User: A tryptophan sits on one strand of the binding site of this target, a DUF1795 domain-containing protein from Paracoccaceae.

Target: MYTINEGTIDLPDEWKDQSINVVSANGGGAGMTFTITRDQIPWGMDFFEYVEGELKQAGEALTKFTVLTKKSLTICGVDAVEIECTWKAKQGDMNQIITTVNAPTGAMVLTASQQGPLSDKQKAEVRRITSSLNFKPQEDVA

Starting minibinder: NSEAKAEKMIKALIEIGEEIYENVLKIGRSNAKEGVTDEQIEARALRKTTIILLQWLMQILEQL

Computed backbone of the complex, before any changes:
């Protein structure tokens, strides 16, 4: 049984969940976009090693990828890493705060994205949002 | 001129997508664990590229 905001729907068990949540400030106009994505940490890999691998990949994949800040923290009782970064896109610079959380189900990645630099007020709001994360008890039925 | 704007956006999407996908794919092959198939590596690279393009596209849609 697969859960969505409206309830449940019986999807095949072998289908892989590739959910992405996308929300936007200002009703989808100019402003930040906040995304929630998920990834599996390879069995036996340390969470921090996983994050370093992802950071290395971003640096090799994205034009002029630059890490502005990186810090470890605790969110909802689990380890997390917050990375503030920029990279060059054709339409202008992308600015992101990427918070990777060692969730019970795997890596949970919370990304605030904006063209142009985030103000201090915007950064504070992103950190308020990510620190508000609260896991529900969960267990998938087979 | 909406046609010219759309064409510019599509061209940028393709260029960004190809560059990101090629780079993520190269890294994925370099880091692949034993037993991981080429198909699995390609699917993961495509997913990562799609996420990045989504994040970028949401910002571009604001510019119209």
């Amino acid at each position: 049984m697969y859960t969505i905001n409206e309830g449940t729907i019986d999807l095949p068990d072998e289908w892989k969940d590739q959910s992405i949540n996308v929300v936007s400030a200002n009703g989808g106009g100019a402003g930040m976009t906040f995304t929630i994505t998920r990834d599996q940490i390879p069995w036996g890999m340390d969470f921090f090693e996983y994050v370093e691998g992802e950071l290395k990949q971003a640096g090799e994949a994205l034009t002029k990828f630059t890490v502005l800040t990186k810090k470890s923290l605790t969110i909802c009782g689990v380890d997390a890493v917050e990375i503030e970064c920029t990279w060059k896109a054709k339409q202008g610079d992308m600015n992101q705060i990427i918070t990777t959380v060692n969730a019970p189900t795997g890596a949970m990645v919370l990304t605030a994205s904006q063209q142009g630099p985030l103000s201090d007020k915007q950064k504070a709001e992103v950190r308020r949002i990510t620190s508000s994360l609260n896991f529900k008890p969960q267990e998938d039925v087979a | 001129n909406s046609e010219a704007k759309a064409e510019k956006m599509i061209k940028a999407l393709i260029e960004i997508g190809e560059e990101i996908y090629e780079n993520v794919l190269k890294i994925g092959r370099s880091n692949a664990k034993e037993g991981v198939t080429d198909e699995q590596i390609e699917a993961r690279a495509l997913r990562k590229t799609t996420i990045i393009l989504l994040q970028w596209l949401m910002q571009i849609l604001e510019q119209l």

Advisor: Every structure and binding effect discussed here is computed rather than measured.

User: Would one expect the binder's Q55I variant to bind less well than the start?

Advisor: Yes, it is predicted to bind far less well. Q55, on the binder's second helix, hydrogen-bonds to target T35 and Q96. Isoleucine cannot make those bonds, which probably explains why no reliable complex emerges.

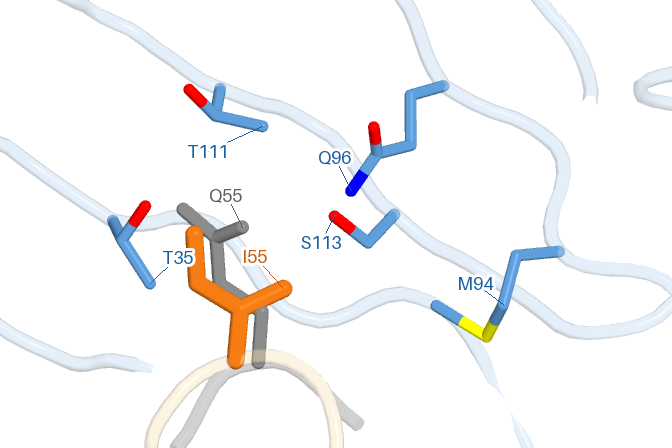
Q55I near target T35 and Q96, with the old side chain gray, the new one orange and target residues blue. Throughout, dashed lines are the polar contacts of just the one model drawn; a bond that most other predictions lack is treated as absent in the text.

User: Tell me whether Q63L gains or loses affinity.

Advisor: It loses predicted affinity. Q63, near the binder's C-terminus, hydrogen-bonds to target Q115. Leucine has no polar group to offer, and the binder's placement becomes uncertain.

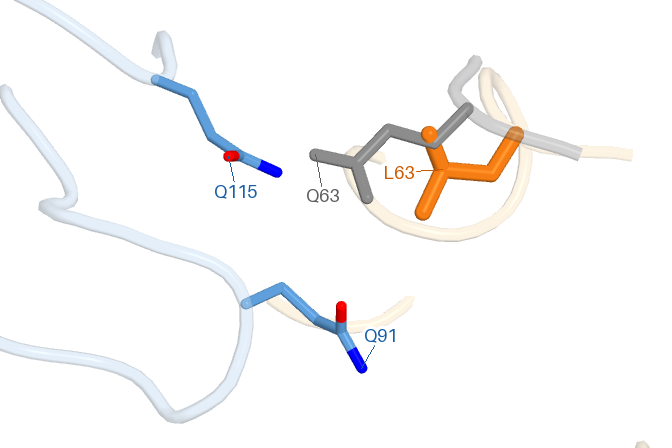
Q63L beside target Q91 and Q115.

User: After E19K with E62R, does the binder attach better?

Advisor: No, about as before in the prediction. Binder position 19, on the first helix, keeps its hydrogen bond to target T63. R62 trades contacts with the target's G28 and G29 for a hydrogen bond to its S24.

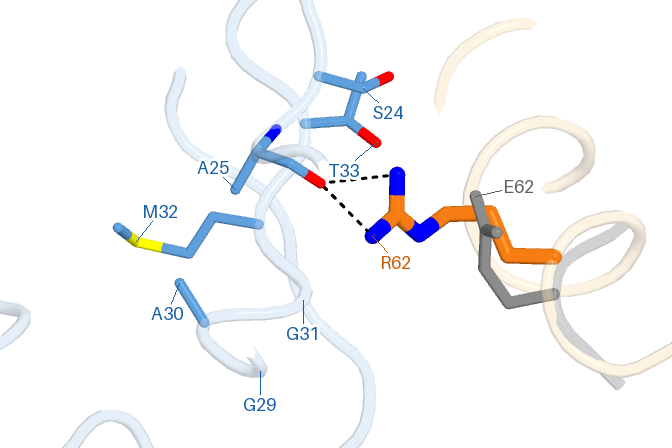
E62R near target S24, G29 and G31.

User: Up, down, or flat: binding after A12I with I51R?

Advisor: Sharply down, as modelled, with no dependable pose. Binder A12 only grazes target K90, while I51 rests on target T37. A long, charged arginine may fit that strand surface poorly, though the pair alone cannot assign blame.

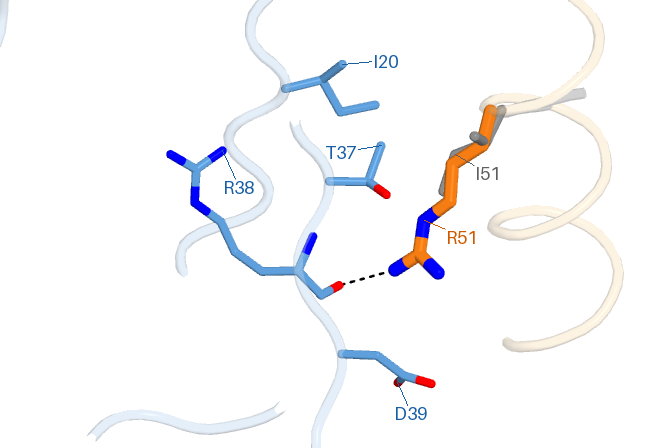
I51R near target I20, T37 and R38.

User: Is the E62K variant expected to bind less well than the start?

Advisor: No, it is expected to bind better, and it becomes the current lead. E62 hydrogen-bonds to the backbone of target G29, whereas lysine reaches the backbones of both G29 and G31, plausibly because its amine suits exposed carbonyls. Binder Q55, W56 and I60 also gain packing against target T111, W87 and Q115, respectively.

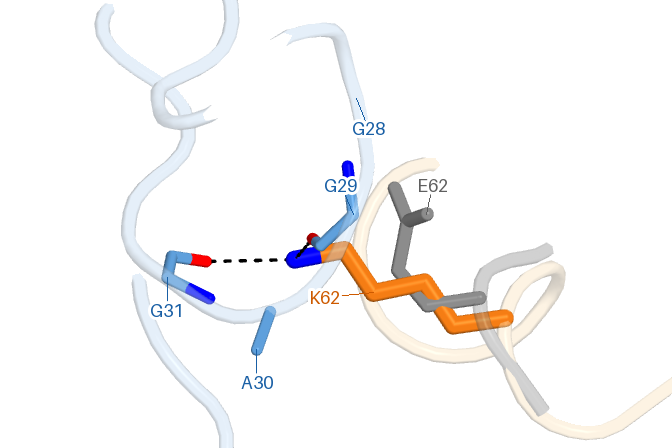
E62K beside target G28, G29 and G31.

User: Does M58R with Q63E gain or lose affinity?

Advisor: It is predicted to lose. Binder M58 lies against target V22 and T33, but arginine only skims the surface. E63 still bonds to target Q115, and packing shifts elsewhere. Losing methionine's nonpolar contact is a plausible cause, but neither edit is isolated.

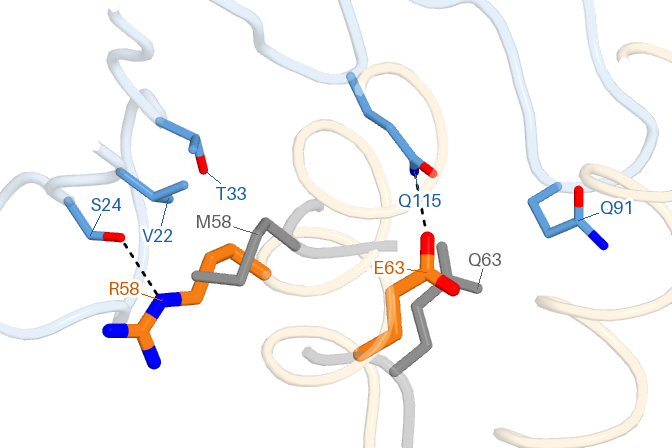
M58R and Q63E with target V22, T33 and Q115.

User: Does the binder attach better after Q63N?

Advisor: No, predicted binding is much the same. The shorter amide still hydrogen-bonds to target Q115, which suggests that polarity matters more than length here.

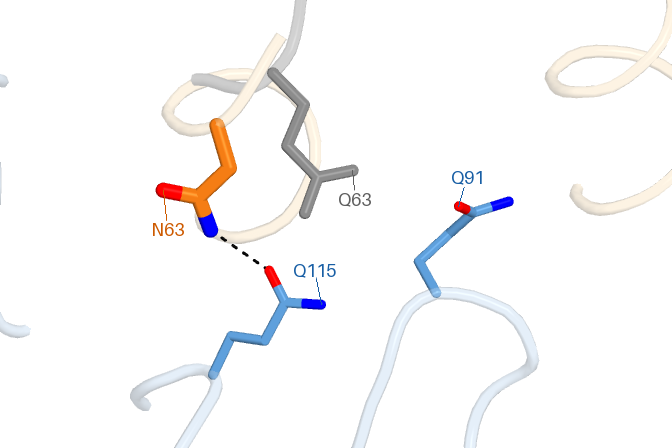
Q63N beside target Q91 and Q115.

User: Up, down, or flat after I52L?

Advisor: Down, by prediction. Binder I52 touches target L62 and W87, while leucine keeps only L62, and binder W56 loses W87 too. The two side chains are isomers, so the position of the branch seems to matter.

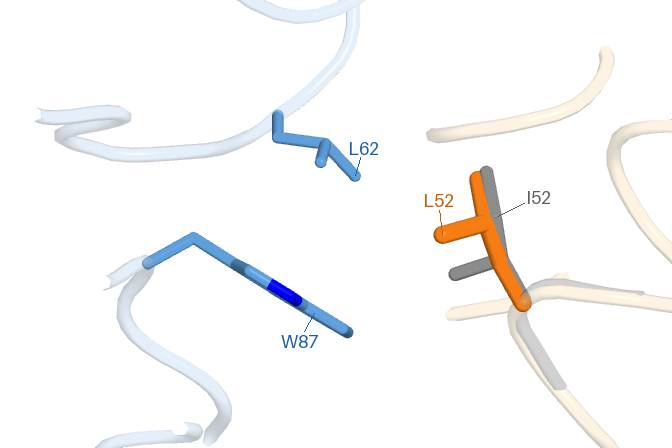
I52L with target L62 and W87.

User: Would one expect I27T with Q55F to bind less well than the current lead?

Advisor: Yes, it is expected to bind much less well, and no convincing complex forms. In the current lead, binder I27 packs against Q57 and E60 on the target's helix. Phenylalanine removes binder Q55's hydrogen-bonding group, echoing Q55I, although I27T may contribute.

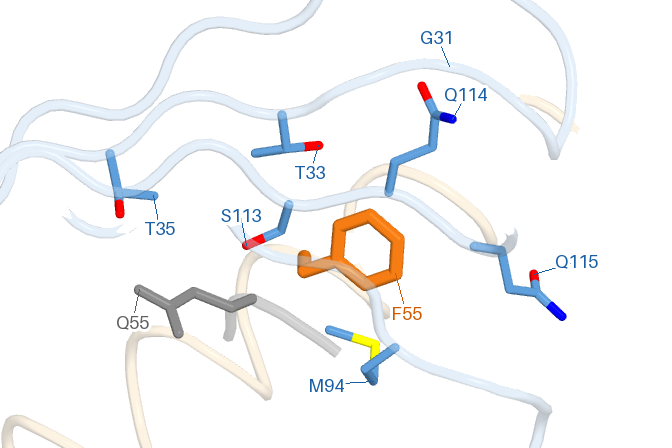
Q55F among target T33, T35, M94 and S113.

User: Tell me whether Q55S with K62G gains or loses affinity.

Advisor: It loses heavily in the prediction, leaving the pose unresolved. Serine is polar but may be too short to bridge target T35 and Q96. Glycine has no side chain to reach the target's glycine-rich loop and tends to loosen helices. Either edit could be responsible.

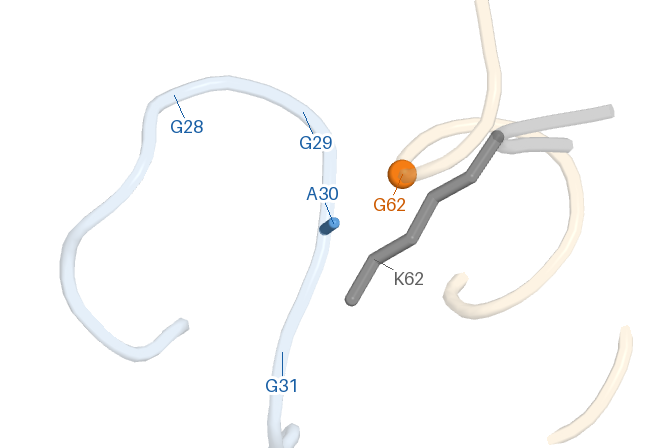
K62G beside target G29 and G31.

User: Is attachment better after I27V?

Advisor: No, it is modelled as about the same. Valine still meets target Q57 and E60, so isoleucine's extra carbon appears dispensable. The current lead still carries only E62K.

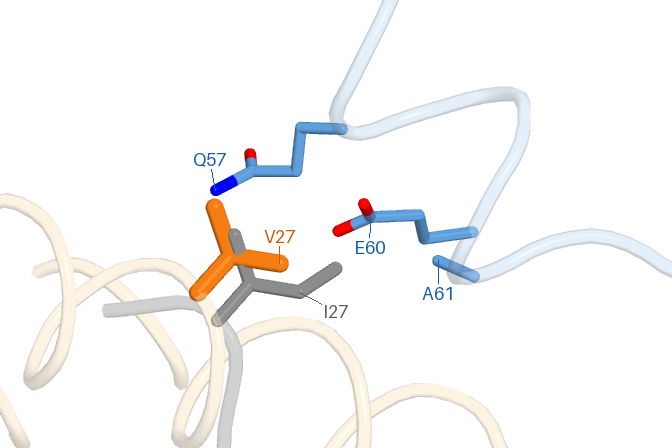
I27V with target Q57, E60 and A61.

User: Up, down, or flat after I16D?

Advisor: Far up in predicted binding, making this the current lead. I16, on the binder's first helix, hardly reaches target K90. Aspartate forms a salt bridge with that lysine, hydrogen-bonds to its backbone and packs against it and target A89. Binder E19 also pairs with K90, and binder I20 reaches target W87, though some second-helix packing is lost. A short acid seems to complement both the charge and the backbone of this loop.

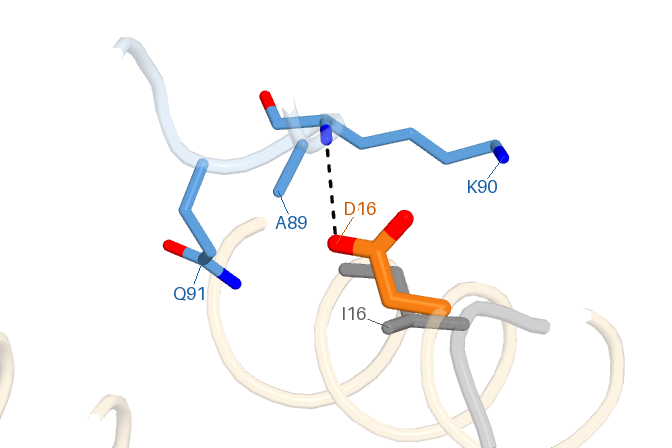
I16D beside target A89, K90 and Q91.

User: Is V24F with W56L expected to bind less well than the current lead?

Advisor: No, it is predicted to bind better, and both edits join the current lead. Binder V24 only brushes target A61, whereas phenylalanine packs against it and target Q57. L56 keeps target W87, A89 and M94 from tryptophan's broader footprint, and binder I52 regains target L62. One edit may fill a gap while the other eases crowding, but their shares are unknown.

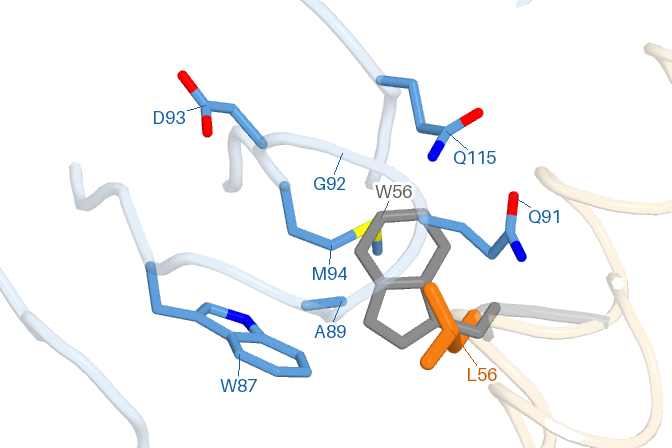
W56L among target W87, A89 and M94.

User: Does M9K gain or lose affinity?

Advisor: Neither; computed affinity is about unchanged. Binder M9 leans on target Q91, which lysine scarcely touches, and binder Q59 loses some contact with target G31 and S113. The contacts don't explain why these losses cost so little.

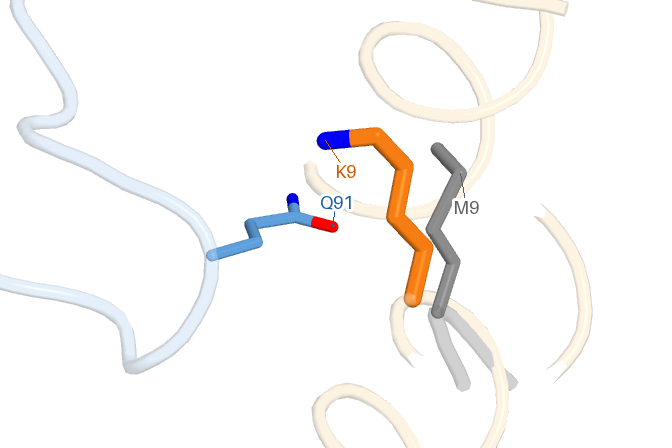
M9K beside target Q91.

User: After L54V with K62S, does the binder attach better?

Advisor: No, similar binding is predicted. V54 keeps target I20 but loses V22, and S62 stays against target G29 without lysine's bond to G31. New contacts from binder R47 to target Q18 and from binder I51 to target I20 may compensate.

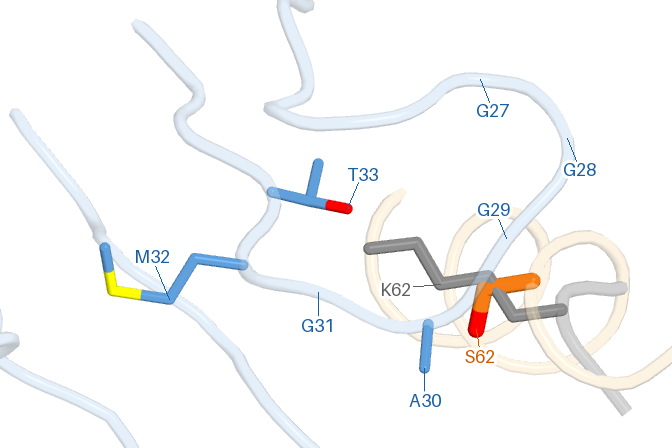
K62S near target G28, G29 and G31.

User: Up, down, or flat after A12I alone?

Advisor: Flat, as computed. Isoleucine keeps alanine's contact with target Q91 and adds K90, while binder D16 loses target A89. This tolerance points toward I51R as the cause of the earlier pair's loss, although the surrounding design has changed.

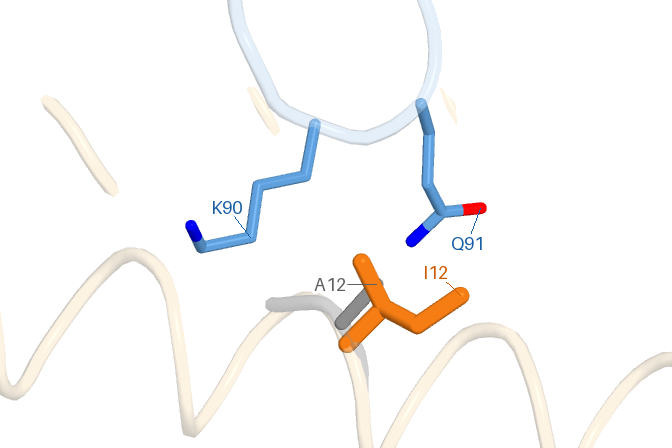
A12I with target K90 and Q91.

User: Would one expect E19Q with I60V to bind less well?

Advisor: No, comparable binding is expected. Q19 gives up the salt bridge to target K90, perhaps cheaply because binder D16 still engages that residue. V60 touches target Q91 as isoleucine does.

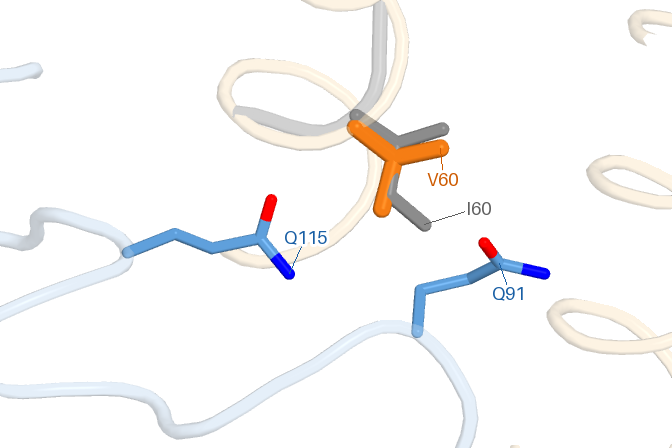
I60V near target Q91 and Q115.

User: Which design is best overall, and what does this target want?

Advisor: The best carries I16D, V24F, W56L and E62K, and is predicted to bind far better than the start, with a confidently modelled interface.

Its sequence: NSEAKAEKMIKALIEDGEEIYENFLKIGRSNAKEGVTDEQIEARALRKTTIILLQLLMQILKQL

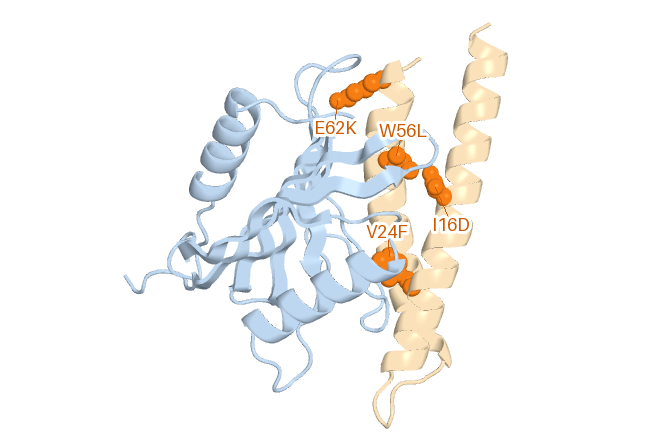
The final complex, with the target pale blue, the binder pale orange and side chains that differ from the start as orange spheres.

The predictions favor a second helix that lays polar side chains across the target's strands. Binder Q55 bonds to target T35 and Q96, and every variant replacing it fares far worse. Binder Q59 bonds to nearby target backbone, and R44 and K48 pair with target E54, though these positions are never varied. Position 63 suits either amide facing target Q115. At binder position 62, lysine is favored over glutamate for the glycine-rich loop, although serine is tolerated alongside L54V.

Around these, the predictions favor nonpolar packing: binder I52 against target L62 and W87, binder I51 and M58 on the strands, and F24 together with L56. On the first helix, aspartate at position 16, facing target K90, brings the largest predicted gain, while binder positions 9, 12, 19, 27 and 60 accept some change. The edits to avoid are hydrophobic replacements at 55 or 63, leucine at 52 and, less certainly, serine at 55 or arginine at 51 or 58.